Substitutions in an antibody Fv against MsrB

The starting design was an antibody Fv set against the loops and strands of bacterial peptide methionine sulfoxide reductase MsrB. All structures and binding outcomes here were predicted, not measured.

Target: MREPTGSYNRPSDEELKKRLTARQYDVMCNNGTEAPYSSEYWDSDAEGIYVNAVTGEPLFTSYDKFSSGCGWPSFSKPIDEASIREKNDTSHGMVRTEVRSTGGDFHLGHVFTDGPEERGGLRYCINGAAIRFIPREDIEVEGYSYLLPYLKSREREAENKK

Starting Fv, numbered sequentially along each chain: VH: EVQLVESGGGLVKPGGSLKLSCAASGFDFSKYSMSWVRQSPEKRLEWVATIDVFIQEIYYPDSVKGRFTISRDNAKNTLYLQMSSLRSDDTAIYYCTRDGRDGKGMEYWGQGTILTVSS VL: DIVVTQSPKFMSTSAGDRVSITCKARQDVRNIINWYQQKPGQSPKLLIYRASNRHTGVPDRFTGSGSGTDFTLTISSVQSEDVADYFCQQHFGDTFTFGAGTKLELK

Structure prediction before any mutation:
């Protein structure tokens, strides 16, 4: 199974304003944070993957999603660490670690070290407006077949923990 | 058992300042978002500040933004509300709350401390 | 801010009666509506969270229902100890917005 060979490029700001909702644009392009519990994904148990809402770059799987007690989608790790860029964020008088997509340099959210130790200790707290969910049954049709071996491995791991 | 004990209320003239404290016990203080909620003499409840632990942000409604500052000291298990430019309509009972996880709202409330702003 | 409107403002009822209090949000808040009880001389206490879940120690006679914009708190058989003010609250956004309250009294 081959990965796509293309890069994930950032469209022009004019194209972004036309394509994105006001909420998506504020989050992804102006480093906004959506309100807690406002994302359709914060408490979703649906199986599949989450991709960059602009570029389609795969970012997270449902199997790495967990209930953290907060009002945003939370993940223990990305599909590929190379898809994520970390950056210091001091914008609220605190030091946090911002998470951006490597492809297109879009704001996604933040990562914290208070995640479950059994999952590696990290909590990726992601704006739902920055991602789009692709259901497990649509993976092949949407062009993500190369992820199936990885997803099957994650499925097996999730079932063994039950 | 969860306990929240507010203190520091009193009588203040308009334009004055006051700092409220909330002593917390019976839980791991550092793991919980905390809020201040006030109740007017007419019994209306109004949220006035939250300090969030999940994304480490602080929120205020427009009615107090720029005048009130919430802070916490995890080493002392204490929540604070610094209030300035006080007005008569800030007169209220001020409650400290431990906010619930998973959208539970204000799970535990203290007994409140009274602020009166009067000439 | 997401405005929530409670009705009725006052309710006078008899012990053993079934009563309902409604809370209407101006926009869809999914199920992020909480209910609080405040007895005379006391601070508020969480009663129901996320529309329908009873907080620890809340008697079975209290039930919450609804989703989206319309929510109801029902007391199936009112007791004398239920004399209180009741408040609904949304936490769907980055603010907490309370209803104006409902005062429940016994005849």
């Amino acid at each position: 199974m081959r990965e796509p060979t293309g890069s994930y490029n950032r469209p022009s700001d004019e194209e972004l304003k036309k394509r994105l909702t006001a909420r998506q644009y504020d989050v992804m392009c102006n480093n906004g944070t959506e309100a807690p519990y406002s994302s359709e994904y914060w408490d979703s148990d649906a199986e599949g993957i989450y991709v960059n809402a602009v570029t389609g770059e795969p970012l997270f799987t449902s199997y790495d999603k967990f209930s953290s007690g907060c009002g945003w989608p939370s993940f223990s790790k990305p599909i590929d660490e190379a898809s994520i860029r970390e950056k210091n964020d001091t914008s609220h008088g605190m030091v946090r670690t911002e998470v951006r997509s490597t492809g297109g340099d879009f704001h996604l959210g933040h990562v914290f070290t208070d995640g479950p130790e059994e999952r590696g200790g990290l909590r990726y707290c992601i704006n739902g407006a920055a991602i789009r969910f692709i259901p497990r049954e649509d993976i092949e049709v949407e062009g993500y077949s190369y992820l199936l071996p990885y997803l099957k491995s994650r499925e097996r791991e999730a079932e063994n923990k039950k | 058992e969860v306990q929240l004990v507010e203190s520091g209320g009193g009588l203040v003239k308009p334009g004055g300042s006051l700092k409220l404290s909330c002593a917390a016990s019976g839980f791991d203080f550092s793991k919980y978002s905390m809020s201040w909620v006030r109740q007017s003499p007419e019994k209306r409840l109004e949220w006035v500040a939250t300090i969030d632990v999940f994304i480490q942000e602080i929120y205020y409604p427009d009615s107090v933004k720029g005048r009130f500052t919430i802070s916490r000291d995890n080493a002392k298990n204490t929540l604070y509300l610094q209030m300035s430019s006080l007005r008569s309509d800030d007169t209220a009972i001020y409650y400290c709350t431990r906010d619930g996880r998973d959208g539970k709202g204000m799970e535990y409330w203290g007994q409140g401390t009274i602020l009166t702003v009067s000439s | 801010d997401i405005v929530v409107t409670q009705s009725p403002k006052f309710m006078s009822t008899s012990a053993g009666d079934r009563v309902s209090i409604t809370c209407k949000a101006r926009q869809d808040v999914r199920n992020i509506i909480n209910w609080y009880q405040q007895k005379p001389g006391q601070s508020p206490k969480l009663l129901i969270y996320r529309a329908s879940n009873r907080h620890t120690g809340v008697p079975d006679r209290f039930t919450g229902s609804g989703s989206g914009t319309d929510f109801t708190l029902t007391i199936s058989s009112v007791q004398s100890e239920d004399v209180a003010d009741y408040f609904c609250q949304q936490h769907f956004g980055d603010t907490f917005t309370f209803g104006a309250g409902t005062k429940l009294e016994l005849k």

Heavy-chain CDR-H2 lay against the target's C70, W72, M94 and F112 and formed a salt bridge to its R96. CDR-H3 met the target loop around G69, while the light chain covered target Y37 to E40.

The first variant combined heavy-chain D102T and G103I, where both backbones had made hydrogen bonds, to target G69 and Y37 respectively. Predicted binding was far looser than at the start. No reliable pose emerged, leaving the cause unclear.

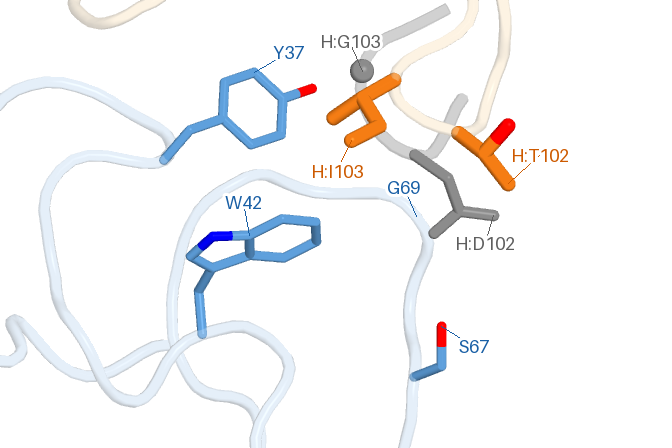
Heavy-chain D102T and G103I near target Y37 and G69, with old side chains gray, new ones orange and target residues blue. Each close-up shows one of several predicted models, with close polar atoms joined by dashes; a bond that most other predictions lack is treated as absent in the text.

Heavy-chain Q56L and R101H came next. The glutamine had rested against target M94, R96 and F112, and the arginine had hydrogen-bonded to the target's S68 backbone. This Fv was predicted to engage more tightly and became the incumbent. Leucine kept R96 and F112, while histidine lay against target G69 without that bond. Leucine may suit the largely nonpolar patch, though neither substitution was isolated.

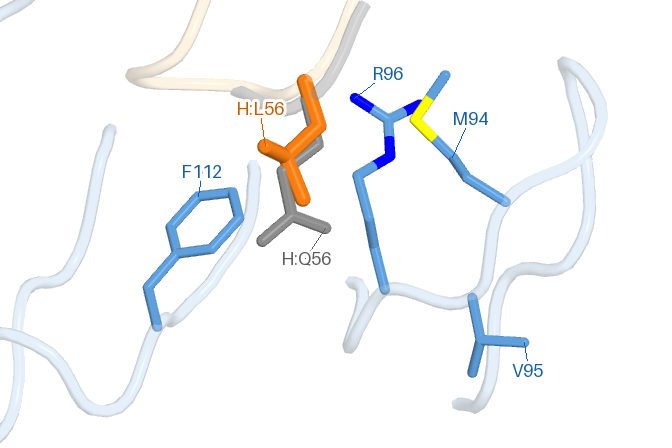
Heavy-chain Q56L beside target M94, R96 and F112.

Light-chain G93V replaced a CDR-L3 glycine that grazed target A35. It was modelled as a severely compromised binder and dropped, with no dependable pose to explain why.

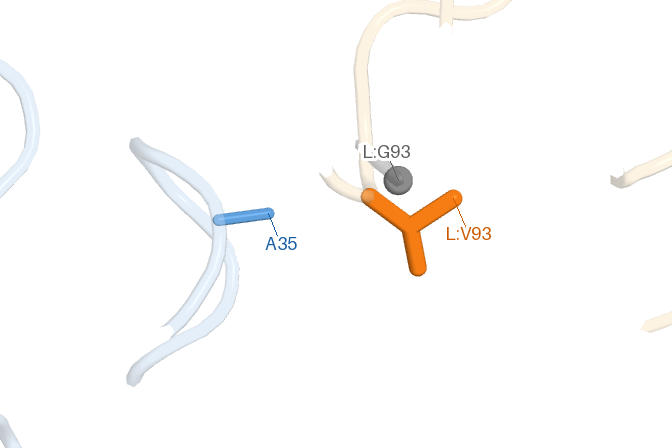
Light-chain G93V beside target A35.

Heavy-chain F54Y was paired with light-chain F96M. The former phenylalanine lay on target G69 and C70; the latter had no lasting contact. Binding was expected to be much looser than the incumbent's. The pose was uncertain, and neither change could be singled out.

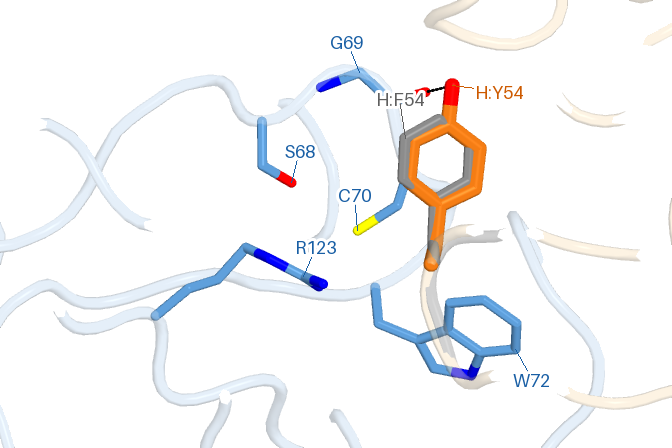
Heavy-chain F54Y near target G69, C70 and R123.

Light-chain R30G and F92Y altered a CDR-L1 arginine that hydrogen-bonded to the target's S38 backbone and touched its E40, and a phenylalanine resting on S38. The variant was predicted to hold less tightly. Tyrosine gained a bond to that backbone, but glycine made no stable contact, so losing the arginine's reach probably outweighed the gain.

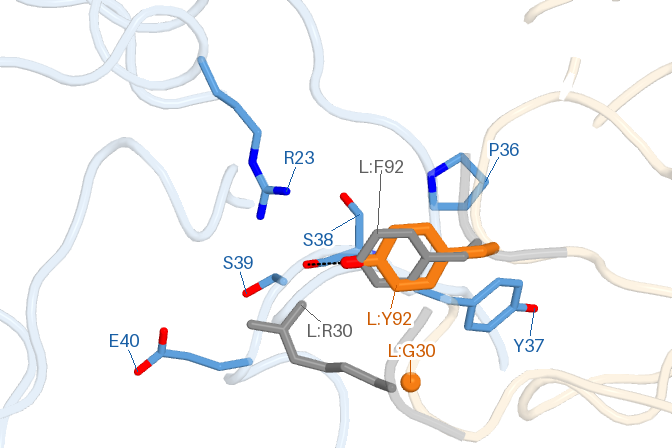
Light-chain R30G and F92Y near target S38 and E40.

Light-chain H91T and D94W changed CDR-L3 residues that only brushed the target, the histidine at P36 and Y37 and the aspartate at A35. The result was modelled as an improved binder and carried forward. Threonine stayed peripheral, whereas tryptophan spread along target T33 to P36. Its broad ring plausibly supplied the gain, although the substitutions were not separated.

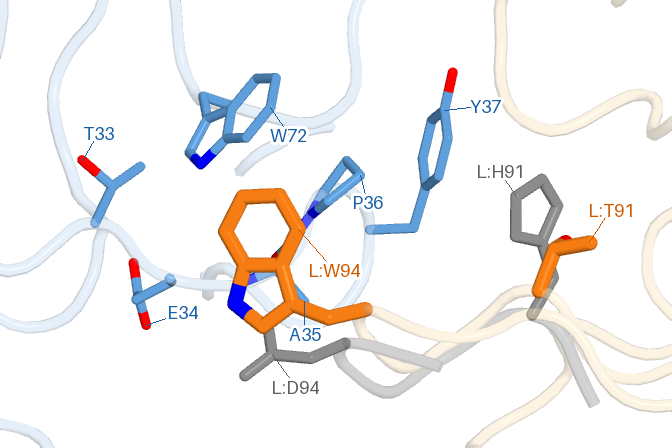
Light-chain H91T and D94W along target T33 to Y37.

Heavy-chain F54Y returned with light-chain W94F, changing the rings on target G69 and C70 and on target T33 to P36, respectively. Computed binding was far looser. Tyrosine added a hydrogen bond to the G69 backbone, while phenylalanine no longer reached T33. Reduced coverage or the cost of burying a hydroxyl could have been responsible.

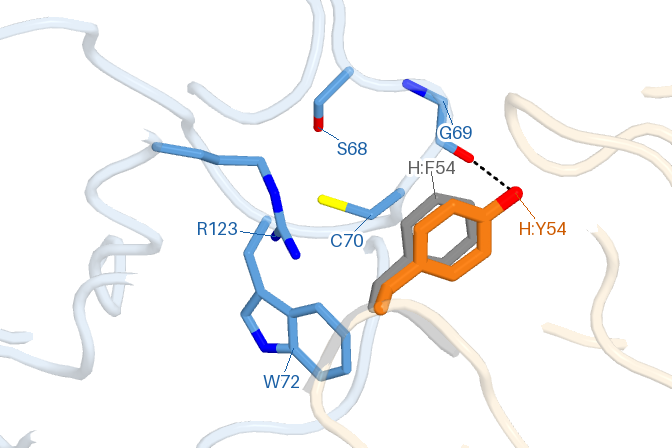
Heavy-chain F54Y beside target S68, G69 and C70.

Heavy-chain E57G and light-chain I32F replaced the glutamate salt-bridged to target R96 and an isoleucine against target Y37. This Fv was predicted to engage much less tightly. Phenylalanine added target W42, but the bridge vanished and heavy-chain I55 lost target F112. Removing the charge pair, perhaps also loosening CDR-H2, seemed the likelier cause.

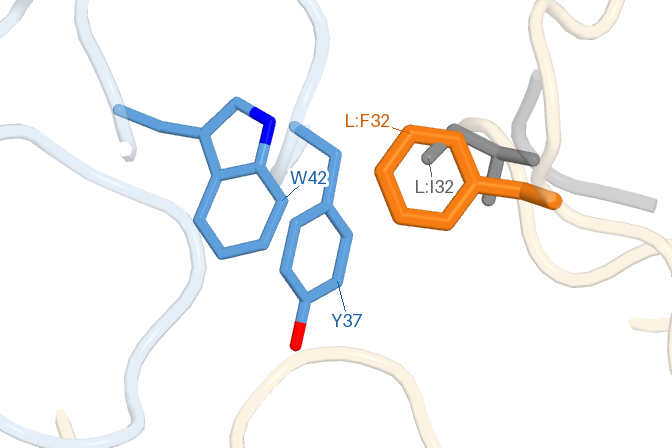
Light-chain I32F beside target Y37 and W42.

Heavy-chain L56D came with light-chain R30H. The leucine touched target M94, R96 and F112, and the arginine bonded to the target backbone at Y37 and S38. The variant was modelled as a weaker binder. Aspartate lost F112, and histidine only skimmed the loop. Either loss could have mattered; placing an acid near R96 apparently did not compensate.

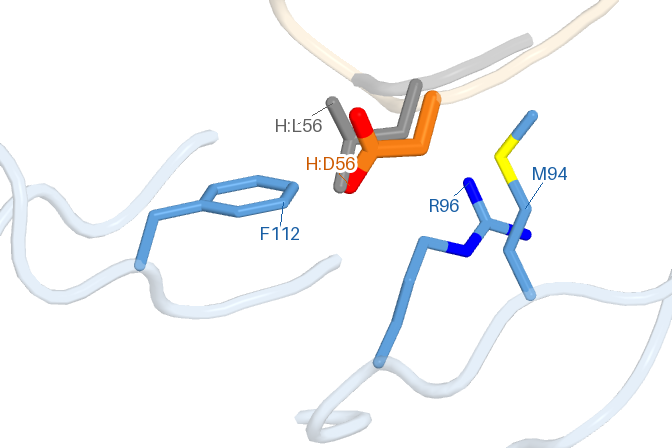
Heavy-chain L56D beside target M94, R96 and F112.

Heavy-chain Y59W and D102T changed a tyrosine glancing off target P36 and W72 and the aspartate whose backbone bonded to target G69. Predicted binding was looser than the incumbent's. Threonine preserved the bond, and tryptophan found no steady partner. These small differences did not clearly explain the decline.

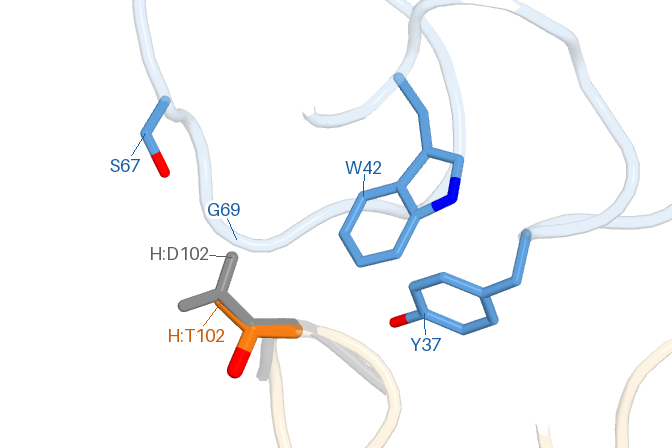
Heavy-chain D102T near target W42 and G69.

Light-chain G93V was tried again, the glycine still grazing target A35. The Fv was now predicted to engage far more tightly and became the incumbent. Valine itself only brushed target R23 and A35, but contacts shifted elsewhere. Heavy-chain D52 and I55 gained target W72 and C125 respectively, and heavy-chain E57 hydrogen-bonded to target T33, while CDR-H3 let go of target G69. Valine probably helped reseat the Fv in a way that depended on light-chain T91, W94 or both, the only changes since its earlier trial.

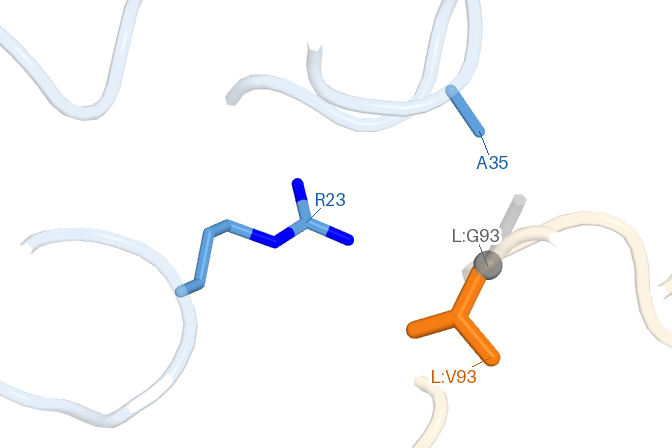
Light-chain G93V near target R23 and A35, with the old binder superposed on the new pose.

Heavy-chain G103L and light-chain F92W enlarged a glycine lightly touching target Y37 and W42 and a phenylalanine against target R23 and S38. The pair was modelled as a greatly compromised binder. Crowding was conceivable, but no trustworthy pose was available to show it.

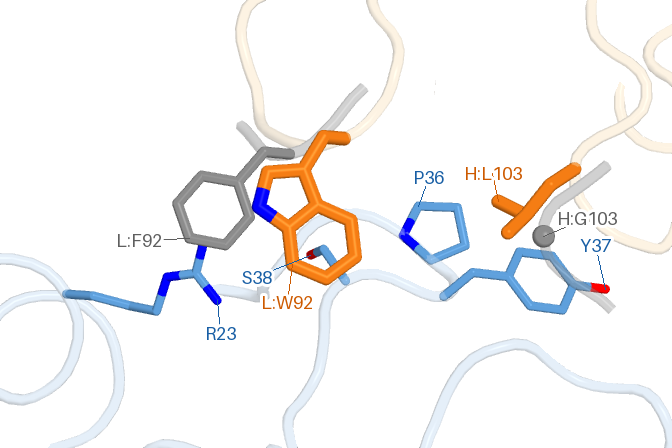
Heavy-chain G103L and light-chain F92W near target R23, Y37 and S38.

Heavy-chain F54W alone enlarged the ring on target G69 and C70. Expected binding was about level with the incumbent, which stayed. Tryptophan added target S68 and kept the backbone hydrogen bond to target R123, suggesting room for a larger ring but little reward.

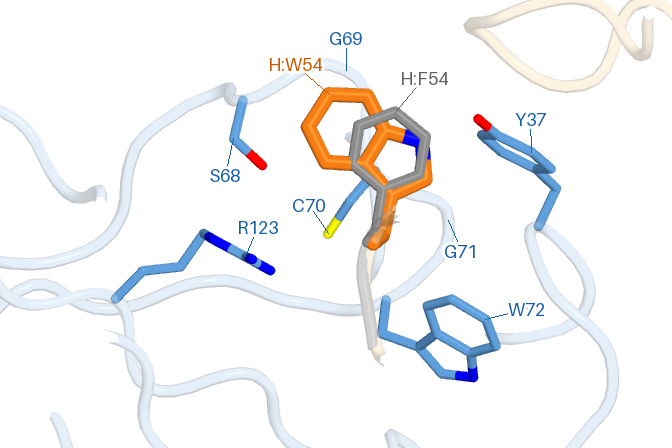
Heavy-chain F54W near target S68, G69, C70 and R123.

Light-chain F92Y, now alone, modified the ring against target R23 and S38. It was predicted to engage about as tightly as the incumbent and was not retained. Those contacts persisted, so the hydroxyl seemed dispensable. This also pointed to light-chain R30G as the earlier liability, although the background had changed.

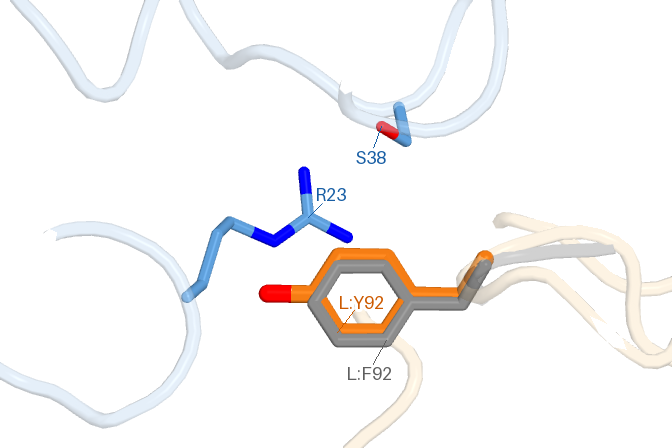
Light-chain F92Y beside target R23 and S38.

Heavy-chain I55W and L56V altered the isoleucine against target W72, F112 and C125 and the leucine against target M94, R96 and F112. The variant was modelled as a much poorer binder. Valine kept its partners. Tryptophan hydrogen-bonded to target T33 and H110 but left F112, and heavy-chain E57 no longer packed against T33. The bulky ring may have disturbed the fit, though the shorter valine could also have contributed.

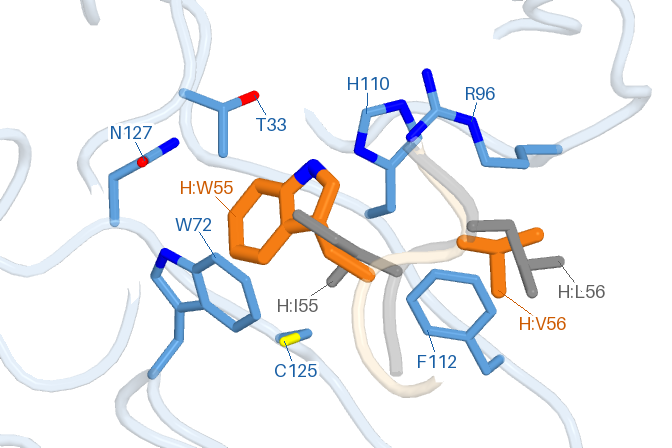
Heavy-chain I55W and L56V near target T33, W72, H110 and F112.

The best design carried heavy-chain Q56L and R101H with light-chain H91T, G93V and D94W. Its interface was confidently modelled, and its predicted binding was far better than at the start.

Its sequence: VH: EVQLVESGGGLVKPGGSLKLSCAASGFDFSKYSMSWVRQSPEKRLEWVATIDVFILEIYYPDSVKGRFTISRDNAKNTLYLQMSSLRSDDTAIYYCTRDGHDGKGMEYWGQGTILTVSS VL: DIVVTQSPKFMSTSAGDRVSITCKARQDVRNIINWYQQKPGQSPKLLIYRASNRHTGVPDRFTGSGSGTDFTLTISSVQSEDVADYFCQQTFVWTFTFGAGTKLELK

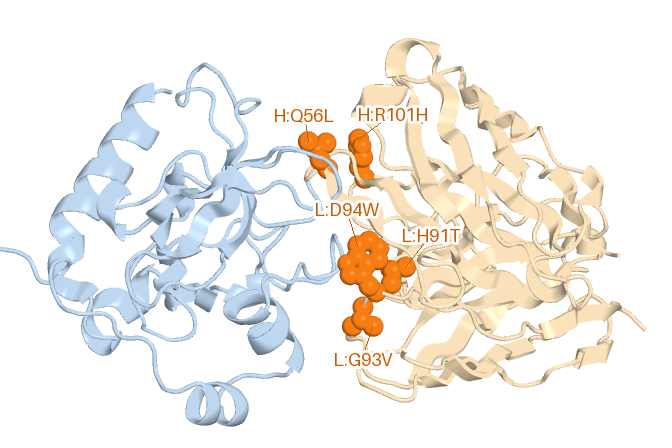
The whole final complex, with the target pale blue, the binder pale orange and side chains differing from the start as orange spheres.

The predictions favored an interface built on heavy-chain CDR-H2: phenylalanine or tryptophan at 54 against target G69 and C70, aliphatic residues at 55 and 56 around target F112, and glutamate at 57 facing target R96. On the light chain they favored arginine at 30 to bond with the target backbone, phenylalanine or tyrosine at 92, and tryptophan at 94 over target A35 and P36. Light-chain V93 helped only once T91 and W94 were present on that chain.

On the less certain evidence of paired substitutions, the predictions argued against bulk at heavy-chain 55 or 103, tyrosine at heavy-chain 54, an acid at heavy-chain 56 and threonine at heavy-chain 102, and against giving up heavy-chain E57 or light-chain R30.